# Substitutions in a nanobody against a DUF4352 protein

A loop phenylalanine, the first of an adjacent pair, was the most distinctive residue at this site on a DUF4352 domain-containing protein from Bacteroidota. Most of the remaining site lay on strands rich in polar and charged side chains.

Target sequence: MVPAAQGYVKISRDDNKNYAIQIEIKNLAESTRLHPPKAAYVVWMETTDNGTKNLGNLKSSSGFFTSGLTGTLEAVTPFKPKRVFITAEDRSNINYPGTQAVLSTKTF

Starting nanobody (VHH): EVQLVESGGGLVQPGGSLRLSCAASGRTSSIYAVGWFRQAPGQEREFVALIKLLSGSTDYSDSAKGRFTISRDNAKNTVYLQMNSLKPEDTGVYFCAAKLFNSDIDAYWGQGTQVTVSS

Modelled complex:
Amino acid sequence: MVPAAQGYVKISRDDNKNYAIQIEIKNLAESTRLHPPKAAYVVWMETTDNGTKNLGNLKSSSGFFTSGLTGTLEAVTPFKPKRVFITAEDRSNINYPGTQAVLSTKTF
Amino acid sequence: EVQLVESGGGLVQPGGSLRLSCAASGRTSSIYAVGWFRQAPGQEREFVALIKLLSGSTDYSDSAKGRFTISRDNAKNTVYLQMNSLKPEDTGVYFCAAKLFNSDIDAYWGQGTQVTVSS
């Protein structure tokens, strides 16, 4: 079973007037323990006029700075984010999100 | 490419208090977490406290719980460790460390500040 996960997202403008998106997901079950099992957590961004973008995979973080599985990602994009969401996927280099949503923000 | 500088260490009597500072420079916007570790002579470096900068969530070692508080000042790019009710076993060199988003480096470390708790 998937344990309770909490997501935190920050969006800011960087020095080049791009958008920096930082993501932290706490208490994230290993994707292989999902039902059905998945290979990766993929982070997506909806935009107003440029469709939905694959921002990359959550990176698992363990060791000194975490007490459990934590997923993180920092991404930079020239497009204004409308919404960010995460799916669990069978593979990582896909152009369209599947149906197994994990977490989503509200519209920004 | 983050540099960390600790300050605030010193000599203090048992039961006393100190406030350590960890000032960060460089790519500070990409710091995901900051932690405090300590090392007594002849011992391995041990975890004391951490703060995750995005969520604000904190965690403490068993020896620090209830006595130490980690906090941050985003405007100054500084993380603090308030240490109360200090005991001789708290003596050691205190290091701050930072983990960055998207980095394969486990942590960037400061040079450390000495804390001595003794009569």

All structures and binding effects here were computed, so treat them as plausible guesses rather than measurements. Numbering is sequential along each chain, with no antibody scheme. Every substitution was made in the binder, and each mutant was compared with the parent sequence, meaning the best design up to that point.

## Serine 55 to threonine, phenylalanine 101 to arginine

Ser55 in CDR2 touched target Tyr8 and hydrogen-bonded to Glu24, while Phe101 in CDR3 lay across target Gln22, Thr72, Leu73 and Glu74. For predicted binding, the pair was very harmful. No reliable pose emerged. Arginine may have been a poor replacement for a flat, nonpolar ring, but neither substitution was isolated.

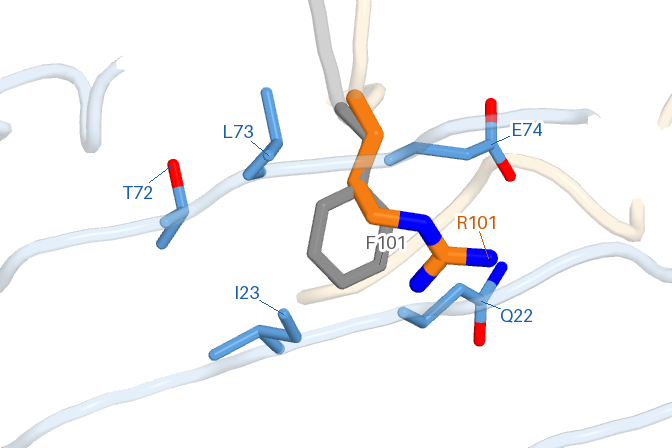
Phenylalanine 101 to arginine near target Gln22, Thr72 and Glu74, with the old side chain gray, the new one orange and target residues blue. These views use one predicted model apiece and draw its polar contacts as dashes; some don't hold up in repeat predictions, and the text doesn't count them.

## Phenylalanine 101 to serine, asparagine 102 to serine

Beside the Phe101 ring, binder Asn102 touched target Glu74 and hydrogen-bonded to its backbone. When both became serine, modelled binding was greatly weakened. The complex was uncertain, perhaps because two short side chains left too little surface against the strands.

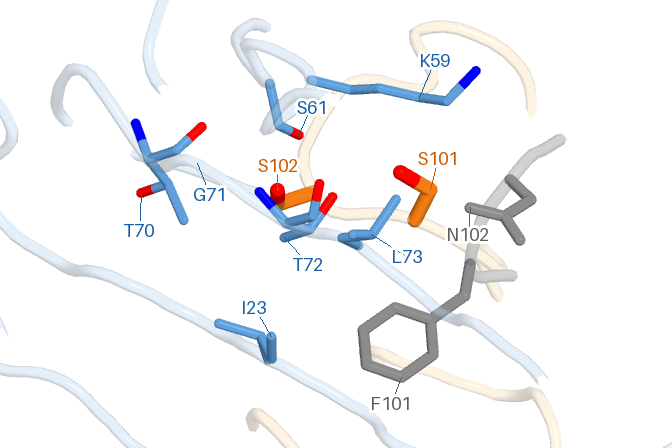
Phenylalanine 101 and asparagine 102 to serine, with target Lys59, Thr72 and Leu73.

## Serine 55 to lysine

This time only Ser55, the partner of target Tyr8 and Glu24, was replaced. With lysine, the binder appeared in the prediction to bind less tightly. It could not be placed reliably, so repulsion from nearby target Lys26 was only a possible explanation.

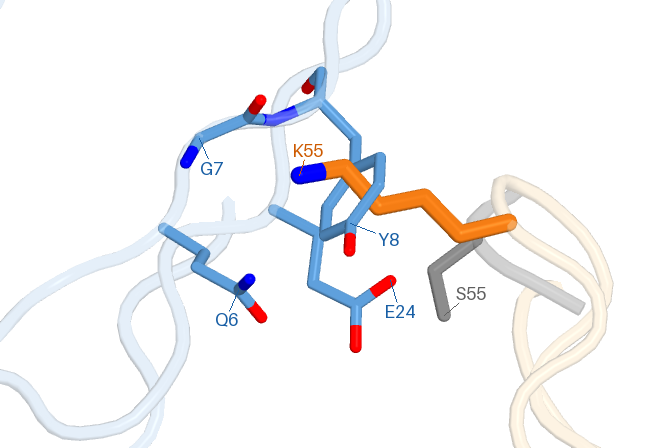
Serine 55 to lysine, with target Tyr8 and Glu24.

## Leucine 50 to serine, serine 55 to aspartate

Leu50 in CDR2 rested on target Phe65, and binder Ser55 met target Tyr8 and Glu24. With both substitutions, the binder was expected to bind more tightly, and this mutant became the parent sequence.

Ser50 touched target Phe64. Asp55 stayed against target Tyr8 and formed a salt bridge with Lys26, despite sitting near the negative Glu24. Binder Arg27 also paired with target Glu74, and framework Phe47 reached target Phe64. The new charge pairs plausibly helped, although neither substitution could be credited alone.

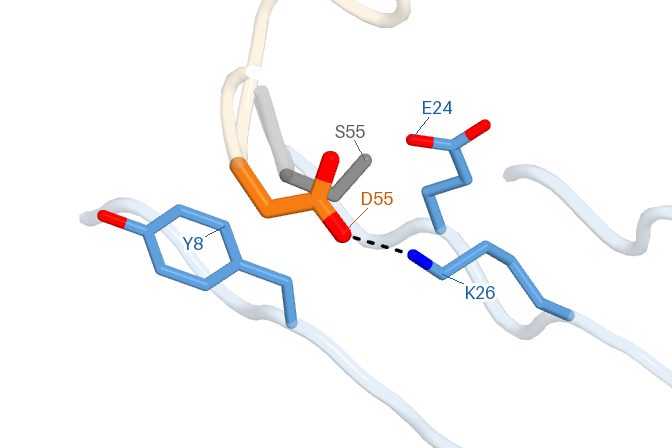
Serine 55 to aspartate, with target Tyr8, Glu24 and Lys26.

## Serine 29 to arginine

Ser29 in CDR1 made a backbone hydrogen bond with target Gln22. Predicted affinity with arginine declined from that of the parent sequence. No dependable pose was found, and a backbone contact did not explain why the side chain mattered.

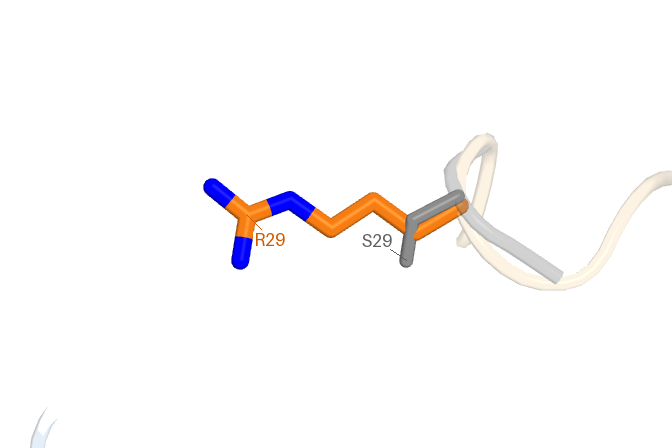
Serine 29 to arginine, with no target residue close enough to draw.

## Tyrosine 32 to glutamate, phenylalanine 101 to asparagine

Tyr32 in CDR1 now hydrogen-bonded to target Ser61 and, like binder Phe101, leaned on target Thr72. Replacing both was very harmful to computed binding. The binder's position became unclear, possibly because smaller polar groups could not cover the strands as two rings had.

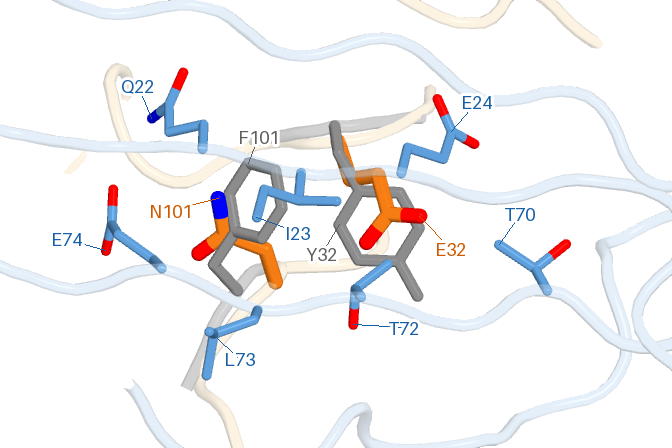
Tyrosine 32 to glutamate and phenylalanine 101 to asparagine, with target Glu24, Thr72 and Glu74.

## Serine 29 to aspartate, tyrosine 32 to isoleucine, phenylalanine 101 to tryptophan

This mutant changed the same two rings over target Thr72, plus the serine bonded to target Gln22. When all three substitutions entered the parent sequence, predicted binding fell sharply. No convincing complex formed. An aromatic residue at binder position 101 was evidently not enough in this combination.

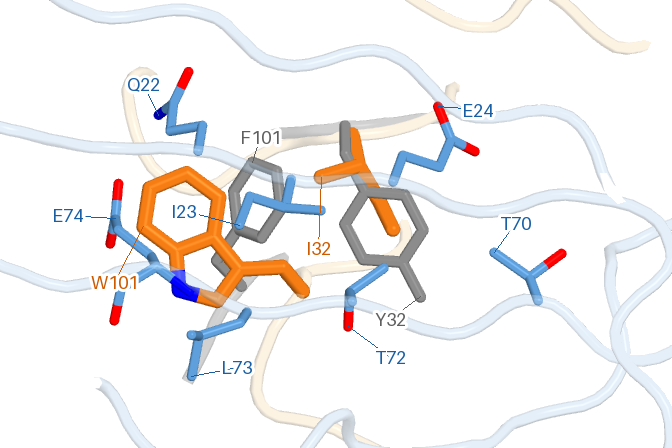
Tyrosine 32 to isoleucine and phenylalanine 101 to tryptophan, with target Gln22, Thr72 and Glu74.

## Alanine 33 to threonine, aspartate 55 to tyrosine, phenylalanine 101 to leucine

Ala33 in CDR1 touched target Phe64, Asp55 paired with target Lys26, and Phe101 covered its strand patch. With these substitutions, the modelled binder appeared to bind far less tightly. Its pose was unresolved; crowding, lost charge or the missing ring could each have contributed.

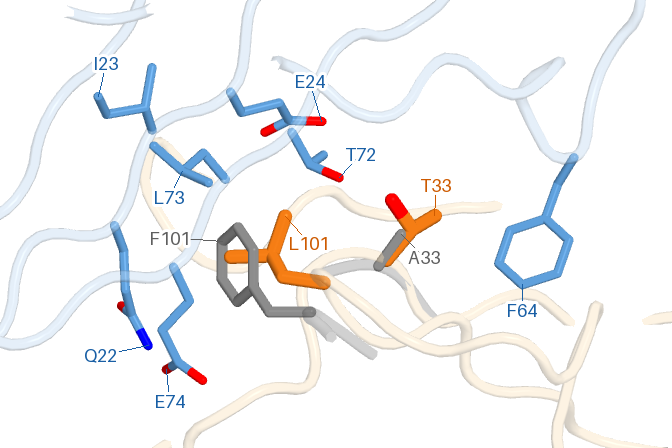
Alanine 33 to threonine and phenylalanine 101 to leucine, with target Phe64, Thr72 and Leu73.

## Lysine 52 to leucine

Lys52 in CDR2 lay against target Glu24 and Lys26, with a salt bridge to Glu24 and a hydrogen bond to Thr70. With leucine, the binder was expected to bind about as tightly, and the parent sequence stayed. Leu52 kept the packing without either polar bond, suggesting that lysine's bonds had brought little net gain.

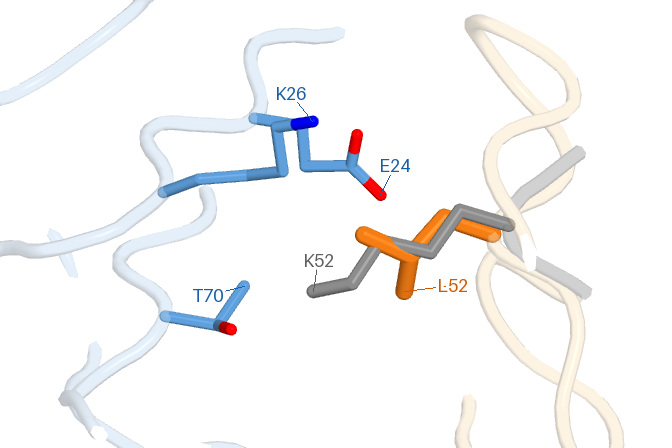
Lysine 52 to leucine, with target Glu24, Lys26 and Thr70.

## Asparagine 102 to lysine

Binder Asn102 hydrogen-bonded to the backbone of target Glu74. Computed affinity with lysine dropped far below that of the parent sequence. No trustworthy pose remained. The short amide probably offered a bonding geometry that lysine could not match, even beside an acidic residue.

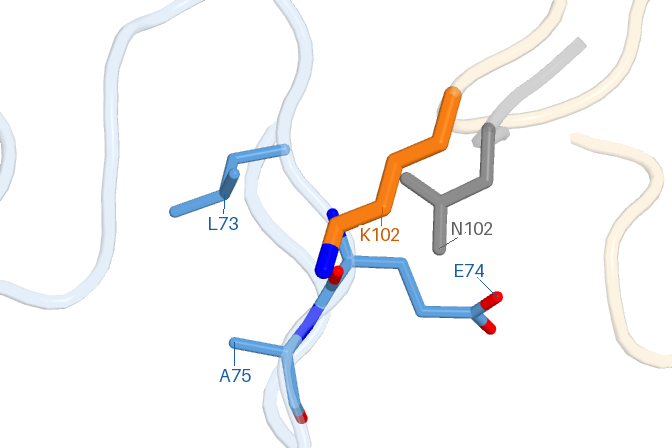
Asparagine 102 to lysine, with target Leu73, Glu74 and Ala75.

## Lysine 52 to arginine

Binder Lys52 still contacted target Glu24, Lys26 and Thr70. For predicted binding, arginine was beneficial, and it was carried forward.

Arg52 kept the salt bridge and hydrogen bond. Binder Asp55 no longer sat close to target Glu24, although binder Ser57 lost a hydrogen bond to target Lys26. The broader guanidinium group may have reached the same partners while easing repulsion between the two acids.

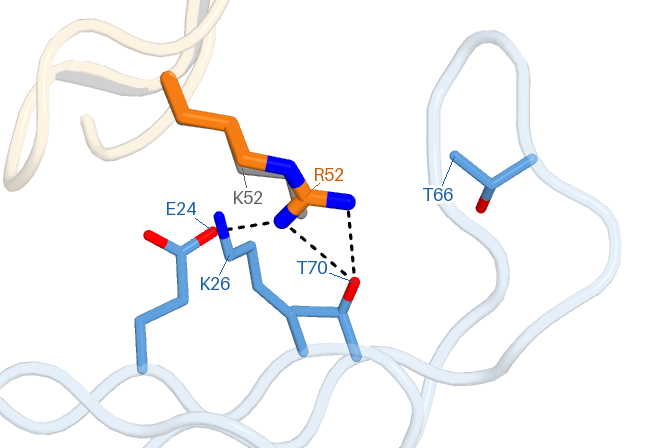
Lysine 52 to arginine, with target Glu24, Lys26 and Thr70.

## Serine 57 to tryptophan

Ser57 in CDR2 only grazed target Lys26. When tryptophan was introduced, modelled binding was greatly weakened. Trp57 pressed against that lysine and binder Leu54 reached target Lys10, but binder Asp55 lost its salt bridge. The ring may have competed with the aspartate for target Lys26.

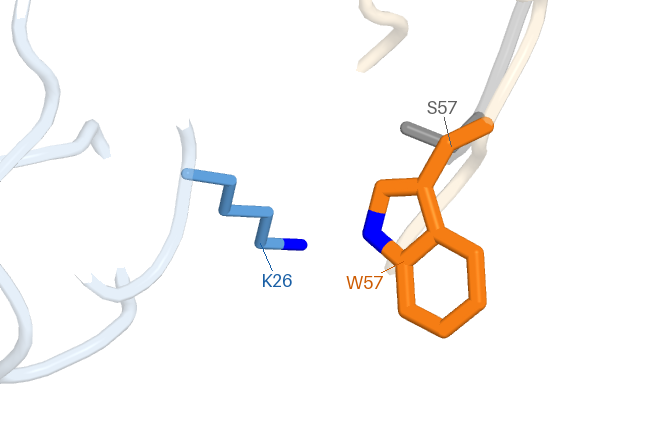
Serine 57 to tryptophan, with target Lys26.

## Serine 29 to histidine

Binder Ser29 still made its backbone bond with target Gln22. With histidine, the binder appeared in the prediction to bind about as tightly, and the substitution was not kept. The bond persisted, as backbone bonds often do, and an added hydrogen bond from binder Asn102 to target Glu74 brought no evident benefit.

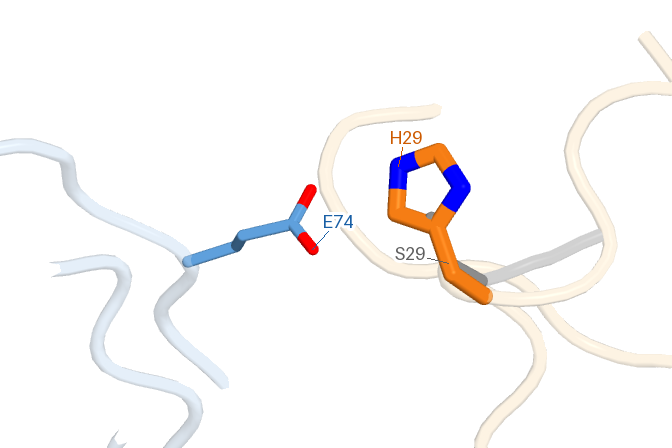
Serine 29 to histidine, with target Glu74.

## Serine 29 to histidine, serine 57 to tryptophan

These serines respectively bonded to target Gln22 and brushed target Lys26. With both replaced, the binder was expected to bind much less tightly. His29 kept the backbone bond, Trp57 made little contact, and binder Asp55 again lost its salt bridge. The single mutants pointed to tryptophan as the likely cause.

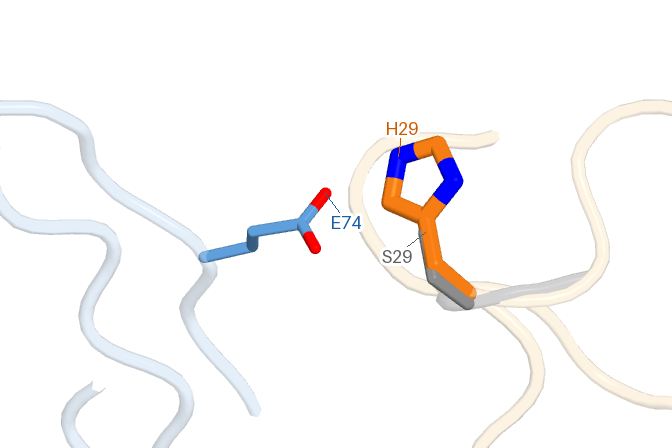
Serine 29 to histidine in the double mutant, with target Glu74.

## Alanine 98 to leucine

Ala98 in CDR3 scarcely reached target Phe64. For computed binding, leucine was inconsequential, and it was not retained. Its contact was equally marginal, so the extra bulk apparently added no useful surface.

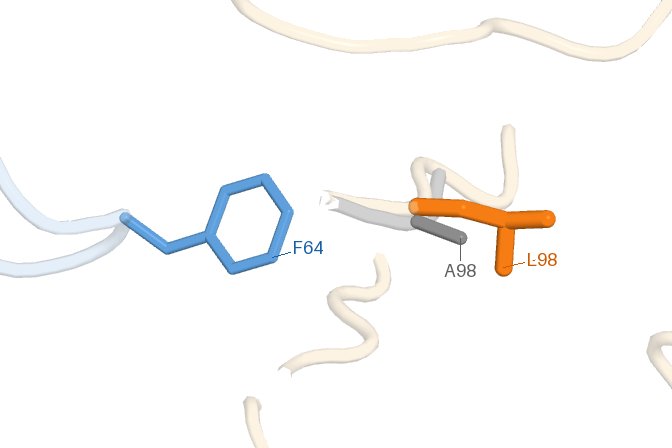
Alanine 98 to leucine, with target Phe64.

## Phenylalanine 101 to glutamate

Binder Phe101 spanned target Gln22, Thr72, Leu73 and Glu74. When glutamate alone was introduced, predicted binding was severely weakened. The binder had no well-defined placement. Losing the ring and putting an acid beside target Glu74 probably both hurt.

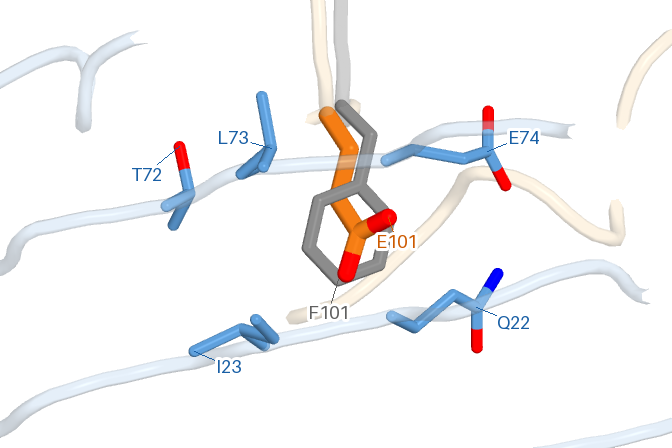
Phenylalanine 101 to glutamate, with target Gln22, Thr72, Leu73 and Glu74.

## Leucine 54 to asparagine, serine 57 to tryptophan

Leu54 in CDR2 sat against target Tyr8 and Gln22, while binder Ser57 skimmed target Lys26. With this pair, the modelled binder appeared to bind far less tightly. The pose was too uncertain to interpret, but asparagine had not offset the cost seen earlier with tryptophan.

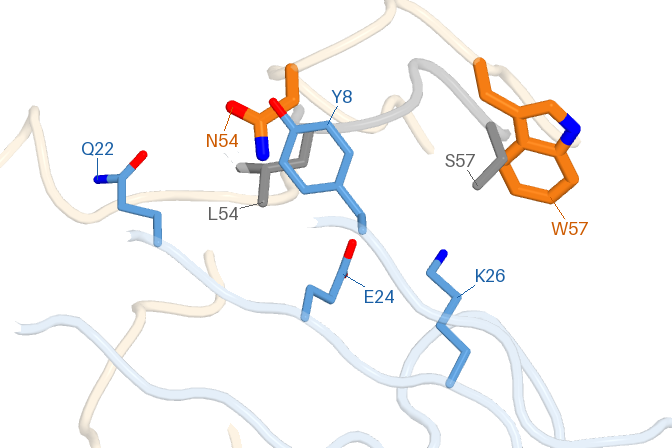
Leucine 54 to asparagine and serine 57 to tryptophan, with target Tyr8, Gln22 and Lys26.

## Arginine 52 to lysine, aspartate 55 to threonine, serine 57 to glycine

Binder Arg52 and Asp55 formed salt bridges with target Glu24 and Lys26, respectively, while binder Ser57 made little contact. With all three replaced, the binder was expected to bind much less tightly. No clear pose emerged. Giving up arginine, removing the acid and loosening the loop with glycine were all possible causes.

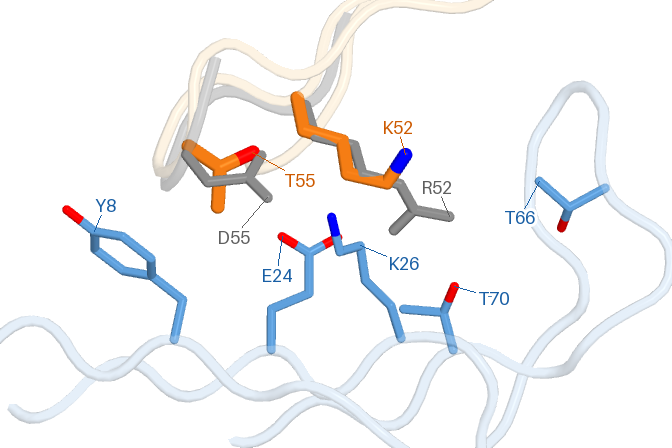
Arginine 52 to lysine and aspartate 55 to threonine, with target Tyr8, Glu24 and Lys26.

## Leucine 54 to asparagine, aspartate 55 to serine, serine 57 to tryptophan

Binder Leu54 touched target Tyr8 and Gln22, Asp55 engaged target Tyr8 and Lys26, and Ser57 lay at the edge of that lysine. Predicted affinity improved over the parent sequence, and all three substitutions were kept.

Asn54 contacted target Tyr8 and Lys10, with a backbone hydrogen bond to Tyr8 and another hydrogen bond to Gln22. Ser55 stayed on target Tyr8, and Trp57 spread across target Gln6, Gly7, Tyr8 and Lys26. Binder Ala33 gained contact with target Phe65, while binder Arg27 lost its salt bridge and Arg52 left target Lys26.

This mutant differed from the unfavorable Asn54/Trp57 double only at position 55, so serine in place of aspartate made the difference in that background. Presumably the ring could settle once its neighbor was no longer a charged group needing the same lysine.

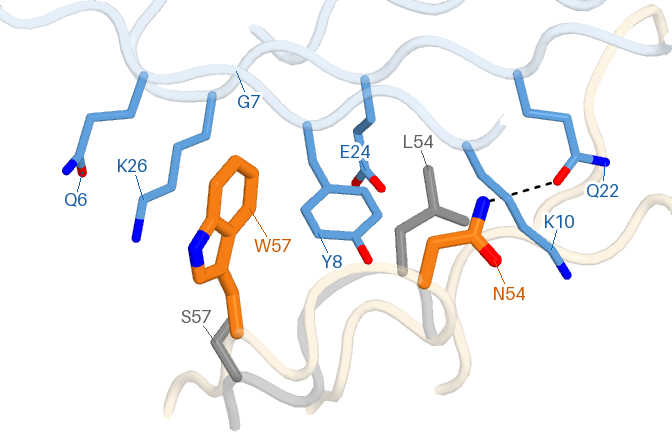
Leucine 54 to asparagine and serine 57 to tryptophan, with target Gln6, Tyr8, Gln22 and Lys26.

## The resulting design and what the predictions favored

That mutant was the best overall, carrying Ser50, Arg52, Asn54 and Trp57, with position 55 back at its original serine. Its predicted binding was far better than that of the starting design, although the interface was modelled with only moderate confidence.

Final sequence: EVQLVESGGGLVQPGGSLRLSCAASGRTSSIYAVGWFRQAPGQEREFVASIRLNSGWTDYSDSAKGRFTISRDNAKNTVYLQMNSLKPEDTGVYFCAAKLFNSDIDAYWGQGTQVTVSS

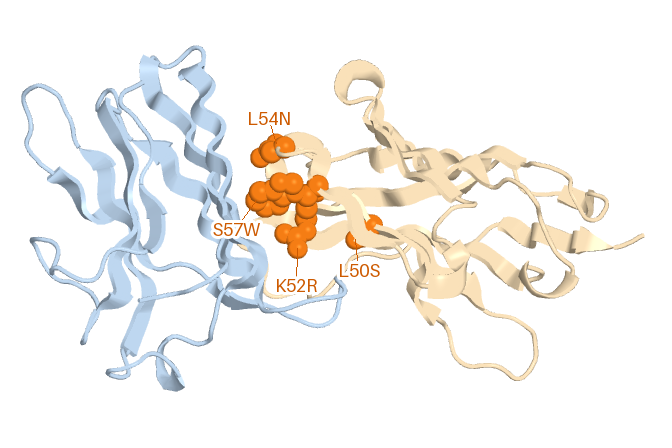
The final complex, with the target pale blue, the binder pale orange and side chains that differ from the start as orange spheres.

The predictions favored keeping binder Phe101 over target Gln22, Thr72, Leu73 and Glu74, with the short amide of binder Asn102 bonding to the adjacent backbone. Every mutant that replaced either fared much worse, though most carried other substitutions too. Binder Tyr32, Ala33, Phe37, Ser50, Ala97 and Lys99 gathered around the target's Phe64 and Phe65, but none was tested alone.

In CDR2, the predictions favored arginine at 52, facing target Glu24 and Thr70. Near target Tyr8 and Lys26, they accepted Asp55 with a small Ser57, but preferred a hydrogen-bonding Asn54, a small neutral Ser55 and a broad aromatic Trp57 together. The binder choices to avoid were Trp57 alongside Asp55, lysine at 55 or 102, arginine at 29 and glutamate at 101.